Point mutations in a minibinder against a putative pre-16S rRNA nuclease

The target was a putative pre-16S rRNA nuclease from Armatimonas, possibly just one domain of the protein.

Target sequence: MRLLGVDLGTKRIGIAVTDELGFGAYPRTTLARARSRAEDIAAILAWAEREAAEAIVIGLPLSFQGTKNDWTLHCERFAAALGESTALPIILQDEFLSSQEAQADLIAAGVSRKRRDAVIDQAAAVRILESYLKSQ

Starting minibinder sequence: SELRLARAIQRQYRLTFGEDVTLAEIADPAFFDRSGARIERELSRVIRASEANDEMDADEQKAFADAVDELLDLQILIDVEQKRQRRQQQQQ

Backbone model:
């Protein structure tokens, strides 16, 4: 089954897809956030159609304590709005940061968020799909 | 070193809130509850304002993203330092 993976960032939306058998995940594109939620949703759904996706897996970023913060709730509200705009199943996948201490070390070293994103979170949508597939 | 994260919190706290905190304040366990609650309130305020505004231009979008990113970076540092301090206490 082909899945579209979505990483909803503050500045960008990461898009990935699984193969037809759901064994691997591959990056596709990074979208800039649009002026409105409706435009962001439309862009995601256009990619779901292009890739013939059968479901959309959107990452749900938990706090480093494993709890929901207001950014997490924002992502949930976005996913709910996405689900109102498509018949495709919307799956929330918990995002667990595997290197909490490593990210803190990079921040402490003064590494910019842009560079940290390139090191830790380069294929976040791929990791979201891989985590979902592993949980099945 | 053991002060590296505390000094990072000082820098990020000033970037995020425009206020200084001392190393003594960061060593106080009450700091984490106080700062955690403040971060959550500011995240809620910034996110709700963004969700209410369908007309954000590029500068406003950048300001929103930067504010959320700064708050989340501070939260990471605070969470990791709180965990480090708890481990230190358990070894005593």
């Amino acid at each position: 089954m082909r899945l579209l993976g979505v990483d909803l960032g503050t500045k960008r939306i990461g898009i990935a897809v699984t193969d037809e058998l759901g064994f691997g995940a591959y990056p596709r594109t990074t979208l800039a956030r649009a002026r409105s939620r409706a435009e962001d949703i439309a862009a995601i759904l256009a990619w779901a159609e292009r890739e013939a996706a059968e479901a959309i897996v959107i990452g749900l970023p938990l706090s480093f304590q494993g709890t929901k913060n207001d950014w997490t709730l924002h992502c949930e509200r976005f996913a709910a709005a996405l689900g109102e705009s498509t018949a495709l199943p919307i799956i929330l996948q918990d995002e667990f940061l595997s290197s909490q201490e490593a990210q803190a070390d990079l921040i402490a070293a003064g590494v910019s968020r842009k560079r940290r994103d390139a090191v830790i979170d380069q294929a976040a949508a791929v990791r979201i799909l891989e985590s979902y597939l592993k949980s099945q | 070193s053991e002060l590296r994260l505390a000094r990072a919190i000082q820098r990020q706290y000033r970037l995020t809130f425009g206020e200084d905190v001392t190393l003594a304040e960061i060593a106080d366990p009450a700091f984490f509850d106080r700062s955690g609650a403040r971060i959550e309130r500011e995240l809620s305020r910034v996110i709700r304002a963004s969700e209410a505004n369908d007309e954000m231009d590029a500068d406003e979008q950048k300001a929103f993203a930067d504010a959320v990113d700064e708050l989340l970076d501070l939260q990471i540092l605070i969470d990791v330092e709180q965990k480090r301090q708890r481990r230190q206490q358990q070894q005593q």

All structures and effects on binding described here were estimated by computer, and none has been tested in the laboratory.

The first trial made the mutation I76V in the binder's fourth helix, where the isoleucine had packed against target F64, Q103, A104 and I107. With I76V introduced, the predicted affinity held steady. The valine kept Q103 and A104 but no longer reached F64 or I107. Valine is isoleucine less one methyl group, and it apparently covered enough of this patch to serve about as well. The starting design remained the current lead.

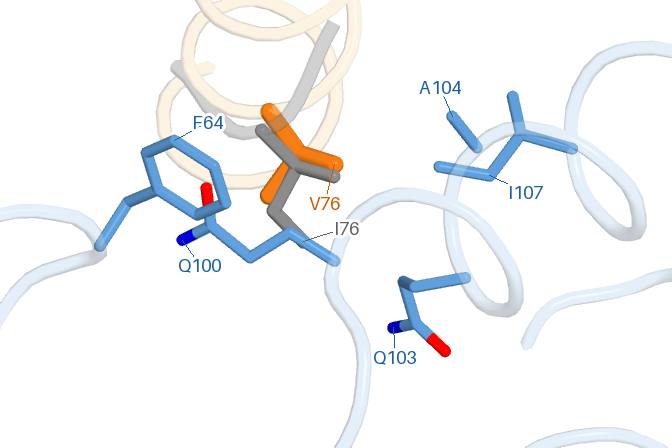
The I76V mutation beside target F64, Q100, Q103, A104 and I107, with the old side chain in gray, the new one in orange and target residues in blue. Each close-up shows one of several predicted models, with close polar atoms joined by dashes; the text goes by what most predictions agree on, which may be fewer bonds.

Next came R11I in the first helix. The binder's arginine had formed a hydrogen bond to the backbone of target A108. Computationally, the binder carrying R11I bound less favorably than the current lead. The isoleucine made no lasting contact with the target. Its side chain is shorter and cannot donate a hydrogen bond, so losing the link to A108 was the likely cost. R11 was retained.

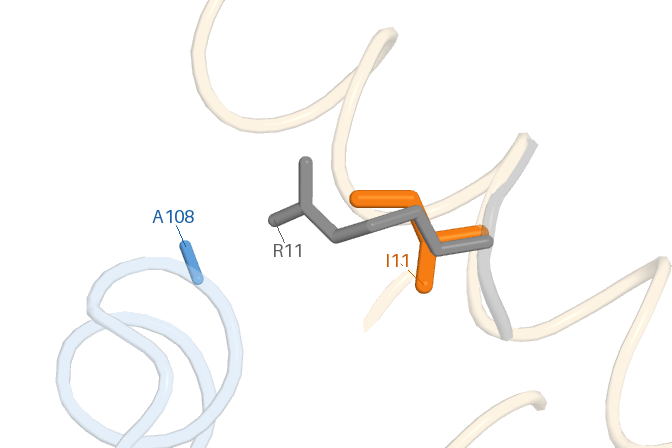
Binder position 11 in the R11I trial, with target A108.

The third trial, M56L, moved to the loop between the third and fourth helices, where the methionine only grazed target R35. Carrying M56L, the design was predicted to be a stronger binder than the current lead. The backbone of L56 formed a hydrogen bond with the backbone of R35, and binder F64 came to rest against target W71. Neither contact involved the leucine side chain, so the gain may have come from a small shift in how the loop and the following helix sat. The M56L variant became the current lead.

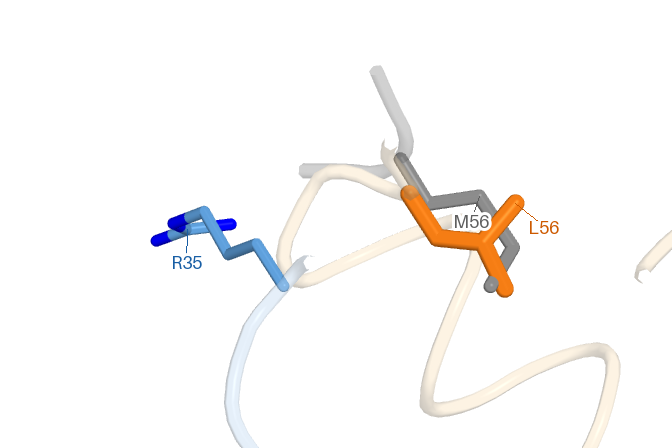
The M56L mutation and target R35.

R4N replaced an arginine in the first helix that had formed a salt bridge with target D105. The modeled interaction between the target and this variant was essentially unaffected. The asparagine only brushed target A108, and binder L5 lost its packing on target A104, but binder R84 picked up a salt bridge to D105. One arginine seems to have stood in for another, a reminder that a lost contact can be replaced from elsewhere on the binder. R4N was not carried forward.

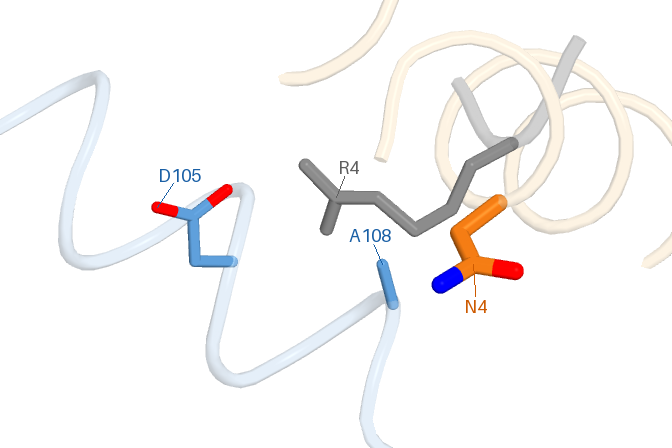
The R4N mutation near target D105 and A108.

E55D shortened an acidic loop residue that lay in marginal contact with target R35 and S36. With E55D, the computed association with the target seemed to hold. The aspartate still skimmed R35. Binder L56 lost its backbone hydrogen bond and binder F64 left target W71, while binder K83 gained a salt bridge to target E101. These changes may have roughly canceled, and the current lead kept E55.

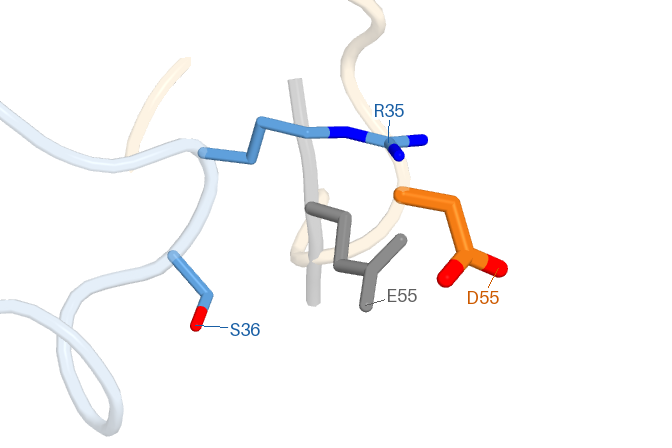
Binder position 55 in the E55D trial, with target R35 and S36.

The sixth trial returned to the first helix with A8K, at an alanine that had packed on target A108. With the lysine introduced, the predicted affinity rose. K8 also packed on A108. Farther away, binder D79 gained contact with target F64, while binder L5 parted from target A104 and binder V80 from target E101. The long hydrocarbon stem of lysine may cover A108 more fully than a methyl group can, although the contacts did not clearly explain the gain. A8K joined M56L in the current lead.

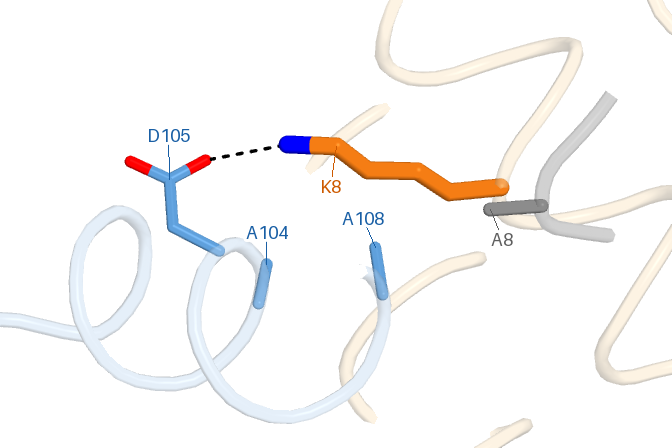
The A8K mutation beside target A104, D105 and A108.

Q61L changed a glutamine in the fourth helix that had been hydrogen-bonded to the backbone of target A34. Computationally, the binder carrying Q61L compared favorably with the current lead. The leucine gave up that bond and packed against target R35 instead. Arginine has a nonpolar stretch below its charged tip, and covering it may have been worth more than a hydrogen bond that had to compete with water. The current lead now carried M56L, A8K and Q61L.

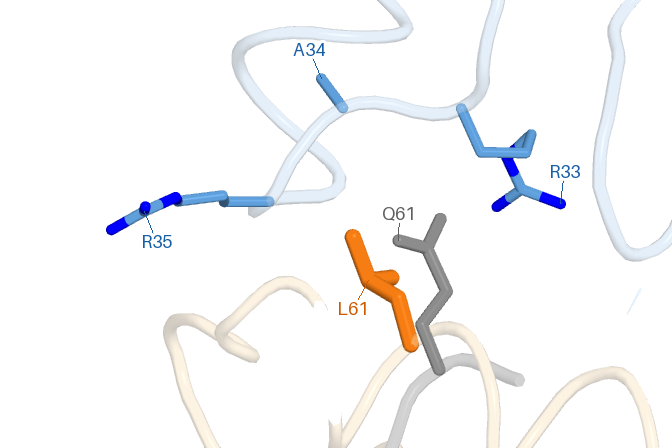
The Q61L mutation with target R33, A34 and R35.

L56M restored the original methionine in the loop, where the leucine's backbone had been bonded to that of target R35. Carrying L56M, the design was predicted to bind no differently from the current lead. The methionine kept the backbone pairing and made a further hydrogen bond to R35 through its own backbone, and binder E55 packed against that arginine as well. The pairing therefore did not require leucine. Its earlier advantage may have depended on the surrounding sequence, which had since changed. L56 stayed in place.

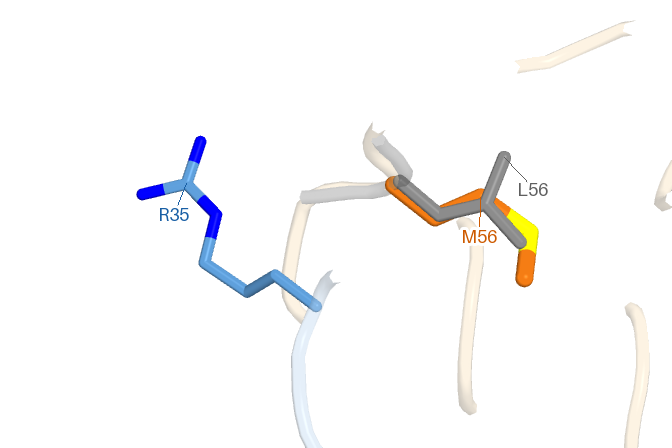
Binder position 56 in the L56M trial, with target R35.

The ninth trial was S44D in the third helix, where the serine's backbone had formed a hydrogen bond to target D70. The predicted interaction with the target suffered severely. The variant could not be placed on the target with confidence, so there were no new contacts to interpret. A plausible cause was repulsion, since the mutation put a carboxylate close to the negatively charged D70. The serine was kept.

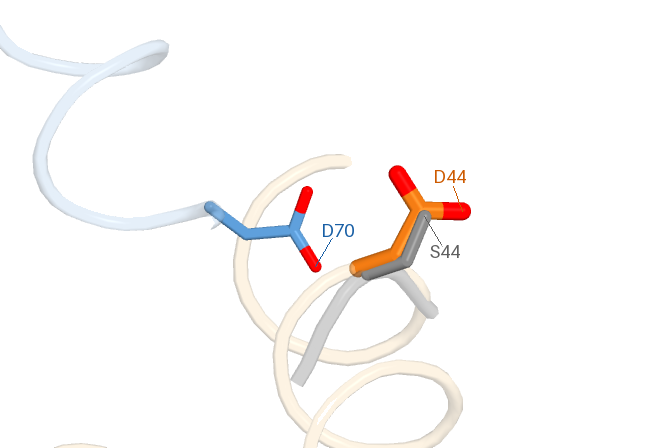
The S44D mutation and target D70.

D73Y put an aromatic ring in the fourth helix, replacing an aspartate that had packed on target I107 and formed salt bridges with target R113 and R116. With D73Y, the modeled association appeared to hold. The tyrosine packed against both arginines, and the binder's other contacts rearranged. E70 took over from D69 as a salt-bridge partner of target R113, K8 gained a hydrogen bond to the backbone of target V111, and I76 shifted from target A104 to Q103. Aromatic rings can interact well with arginine, which together with these adjustments probably offset the lost charge. The current lead retained D73.

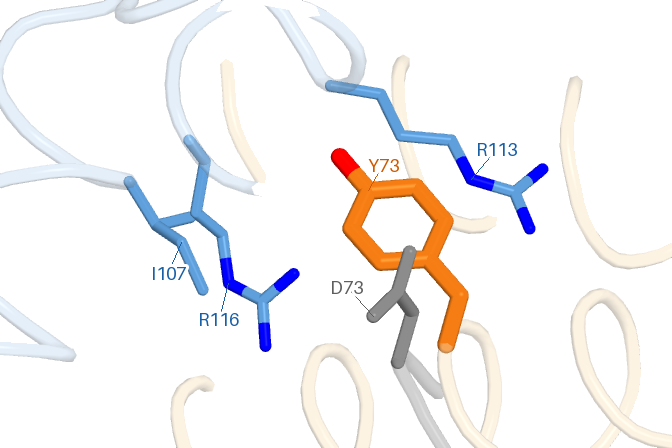
The D73Y mutation among target I107, R113 and R116.

I78V trimmed a residue of the fourth helix that had no persistent contact with the target. With I78V introduced, the computed affinity stayed about level. The valine did not engage the target either, as might be expected of a conservative change away from the interface. The mutation was not adopted.

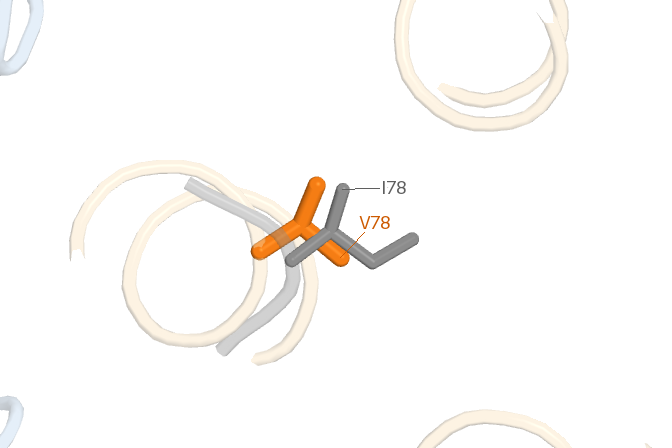
The I78V mutation, with no target residue near enough to be drawn.

The neighboring position was changed in L77K. The binder's leucine had packed against target I107. Computationally, the binder carrying L77K bound far less favorably than the current lead, and no reliable binding arrangement emerged. The target helix here presents the nonpolar side chains of A104, I107 and A108. Bringing a charged amine against that surface would probably strip it of water without offering a partner in return. L77 was retained.

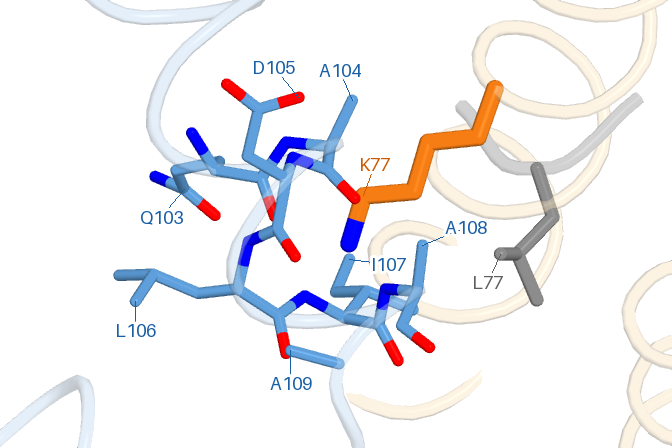
The L77K variant overlaid on the earlier design's pose, with target Q103 through A109.

F64L altered the binder's own F64 in the fourth helix, whose ring had packed on target W71. Carrying F64L, the design was predicted to be a much weaker binder than the current lead. The leucine had no stable contact with the target. Binder E55 also moved away from the like charge of target E39, but any relief from that was evidently too small. Leucine is hydrophobic too, so the position probably needed the reach or the flat face of phenylalanine to meet the tryptophan. F64 remained.

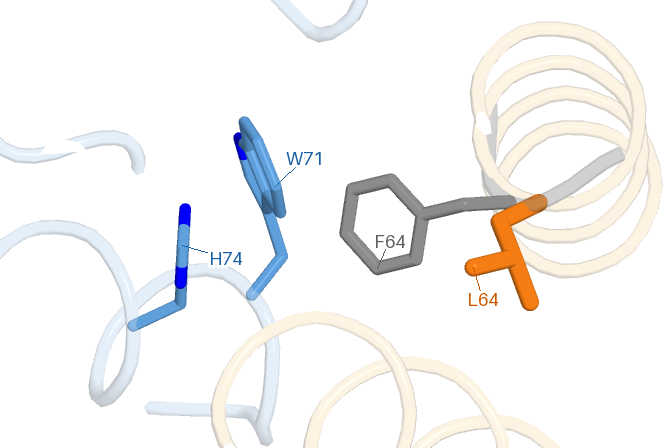
The binder's F64L mutation beside target W71 and H74.

I47R changed an isoleucine in the third helix that had nestled against target D70, W71 and H74. The modeled interaction between the target and this variant suffered greatly, and its position on the target was left uncertain. Although D70 might seem to invite a positive charge, the site probably depended on compact nonpolar packing, which a long, charged arginine would disrupt. The current lead kept I47.

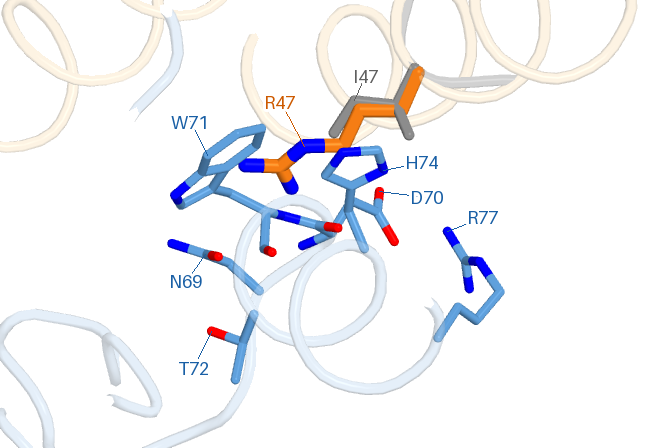
The I47R variant overlaid on the earlier design's pose, with target N69, D70, W71, T72, H74 and R77.

One turn along the same helix came E51P. The glutamate had packed against target H74, hydrogen-bonded to it and formed a salt bridge with target R77. With E51P, the predicted association deteriorated sharply, and the model gave no trustworthy complex. Proline cannot reproduce the glutamate's polar contacts, and it also tends to distort helices, so this trial alone could not separate the two effects. E51 was retained.

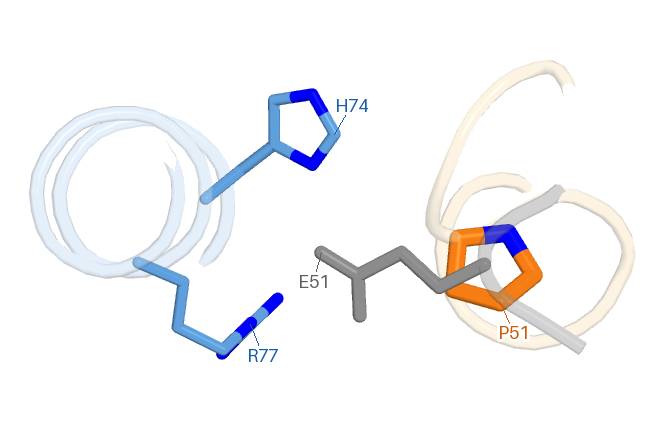
The E51P mutation with target H74 and R77.

E51S placed a small, neutral serine at the same position, again removing the glutamate that had engaged target H74 and R77. With E51S introduced, the predicted affinity fell steeply. The serine made no sustained contact with the target, and binder L43 lost its packing on target D70. Because serine is much less disruptive to a backbone than proline, the shared outcome pointed to the missing glutamate side chain as the likely problem. The current lead was unchanged.

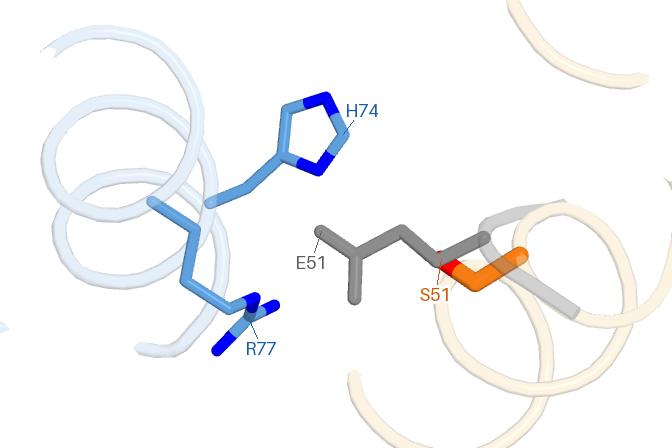
The E51S mutation with target H74 and R77.

The best design overall carried A8K, M56L and Q61L. It was predicted to bind far better than the starting design, and its interface was modeled with confidence.

Final minibinder sequence: SELRLARKIQRQYRLTFGEDVTLAEIADPAFFDRSGARIERELSRVIRASEANDELDADELKAFADAVDELLDLQILIDVEQKRQRRQQQQQ

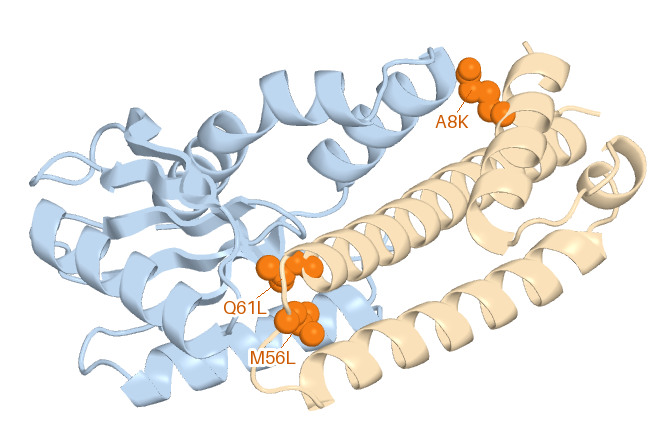
The whole final complex, with the target in pale blue, the binder in pale orange and the side chains that differ from the start as orange spheres.

Taken together, the predictions favored a binder that held firmly to the target helix bearing D70, W71, H74 and R77. That meant a compact hydrophobic residue at binder position 47, an aromatic ring at 64 against W71, a glutamate at 51 for H74 and R77, and a small, neutral residue at 44. On the target helix bearing A104, I107 and A108, they favored leucine at binder position 77, lysine over alanine at 8, and arginine over isoleucine at 11, although the R11 hydrogen bond was not evident in the final model. At target R35, leucine was preferred to glutamine at binder position 61, alongside a backbone pairing that either leucine or methionine at 56 could provide.

Binder D66 and D69 paired with target K11, and D69 with R113, while V68 and L72 packed on W71, but these positions were never varied. Positions 4, 55, 73, 76 and 78 each accepted the substitution tried with little predicted effect. The changes the predictions most disfavored were a negative charge next to target D70, a positive charge at binder position 47 or 77, and the loss of either the ring at 64 or the glutamate at 51.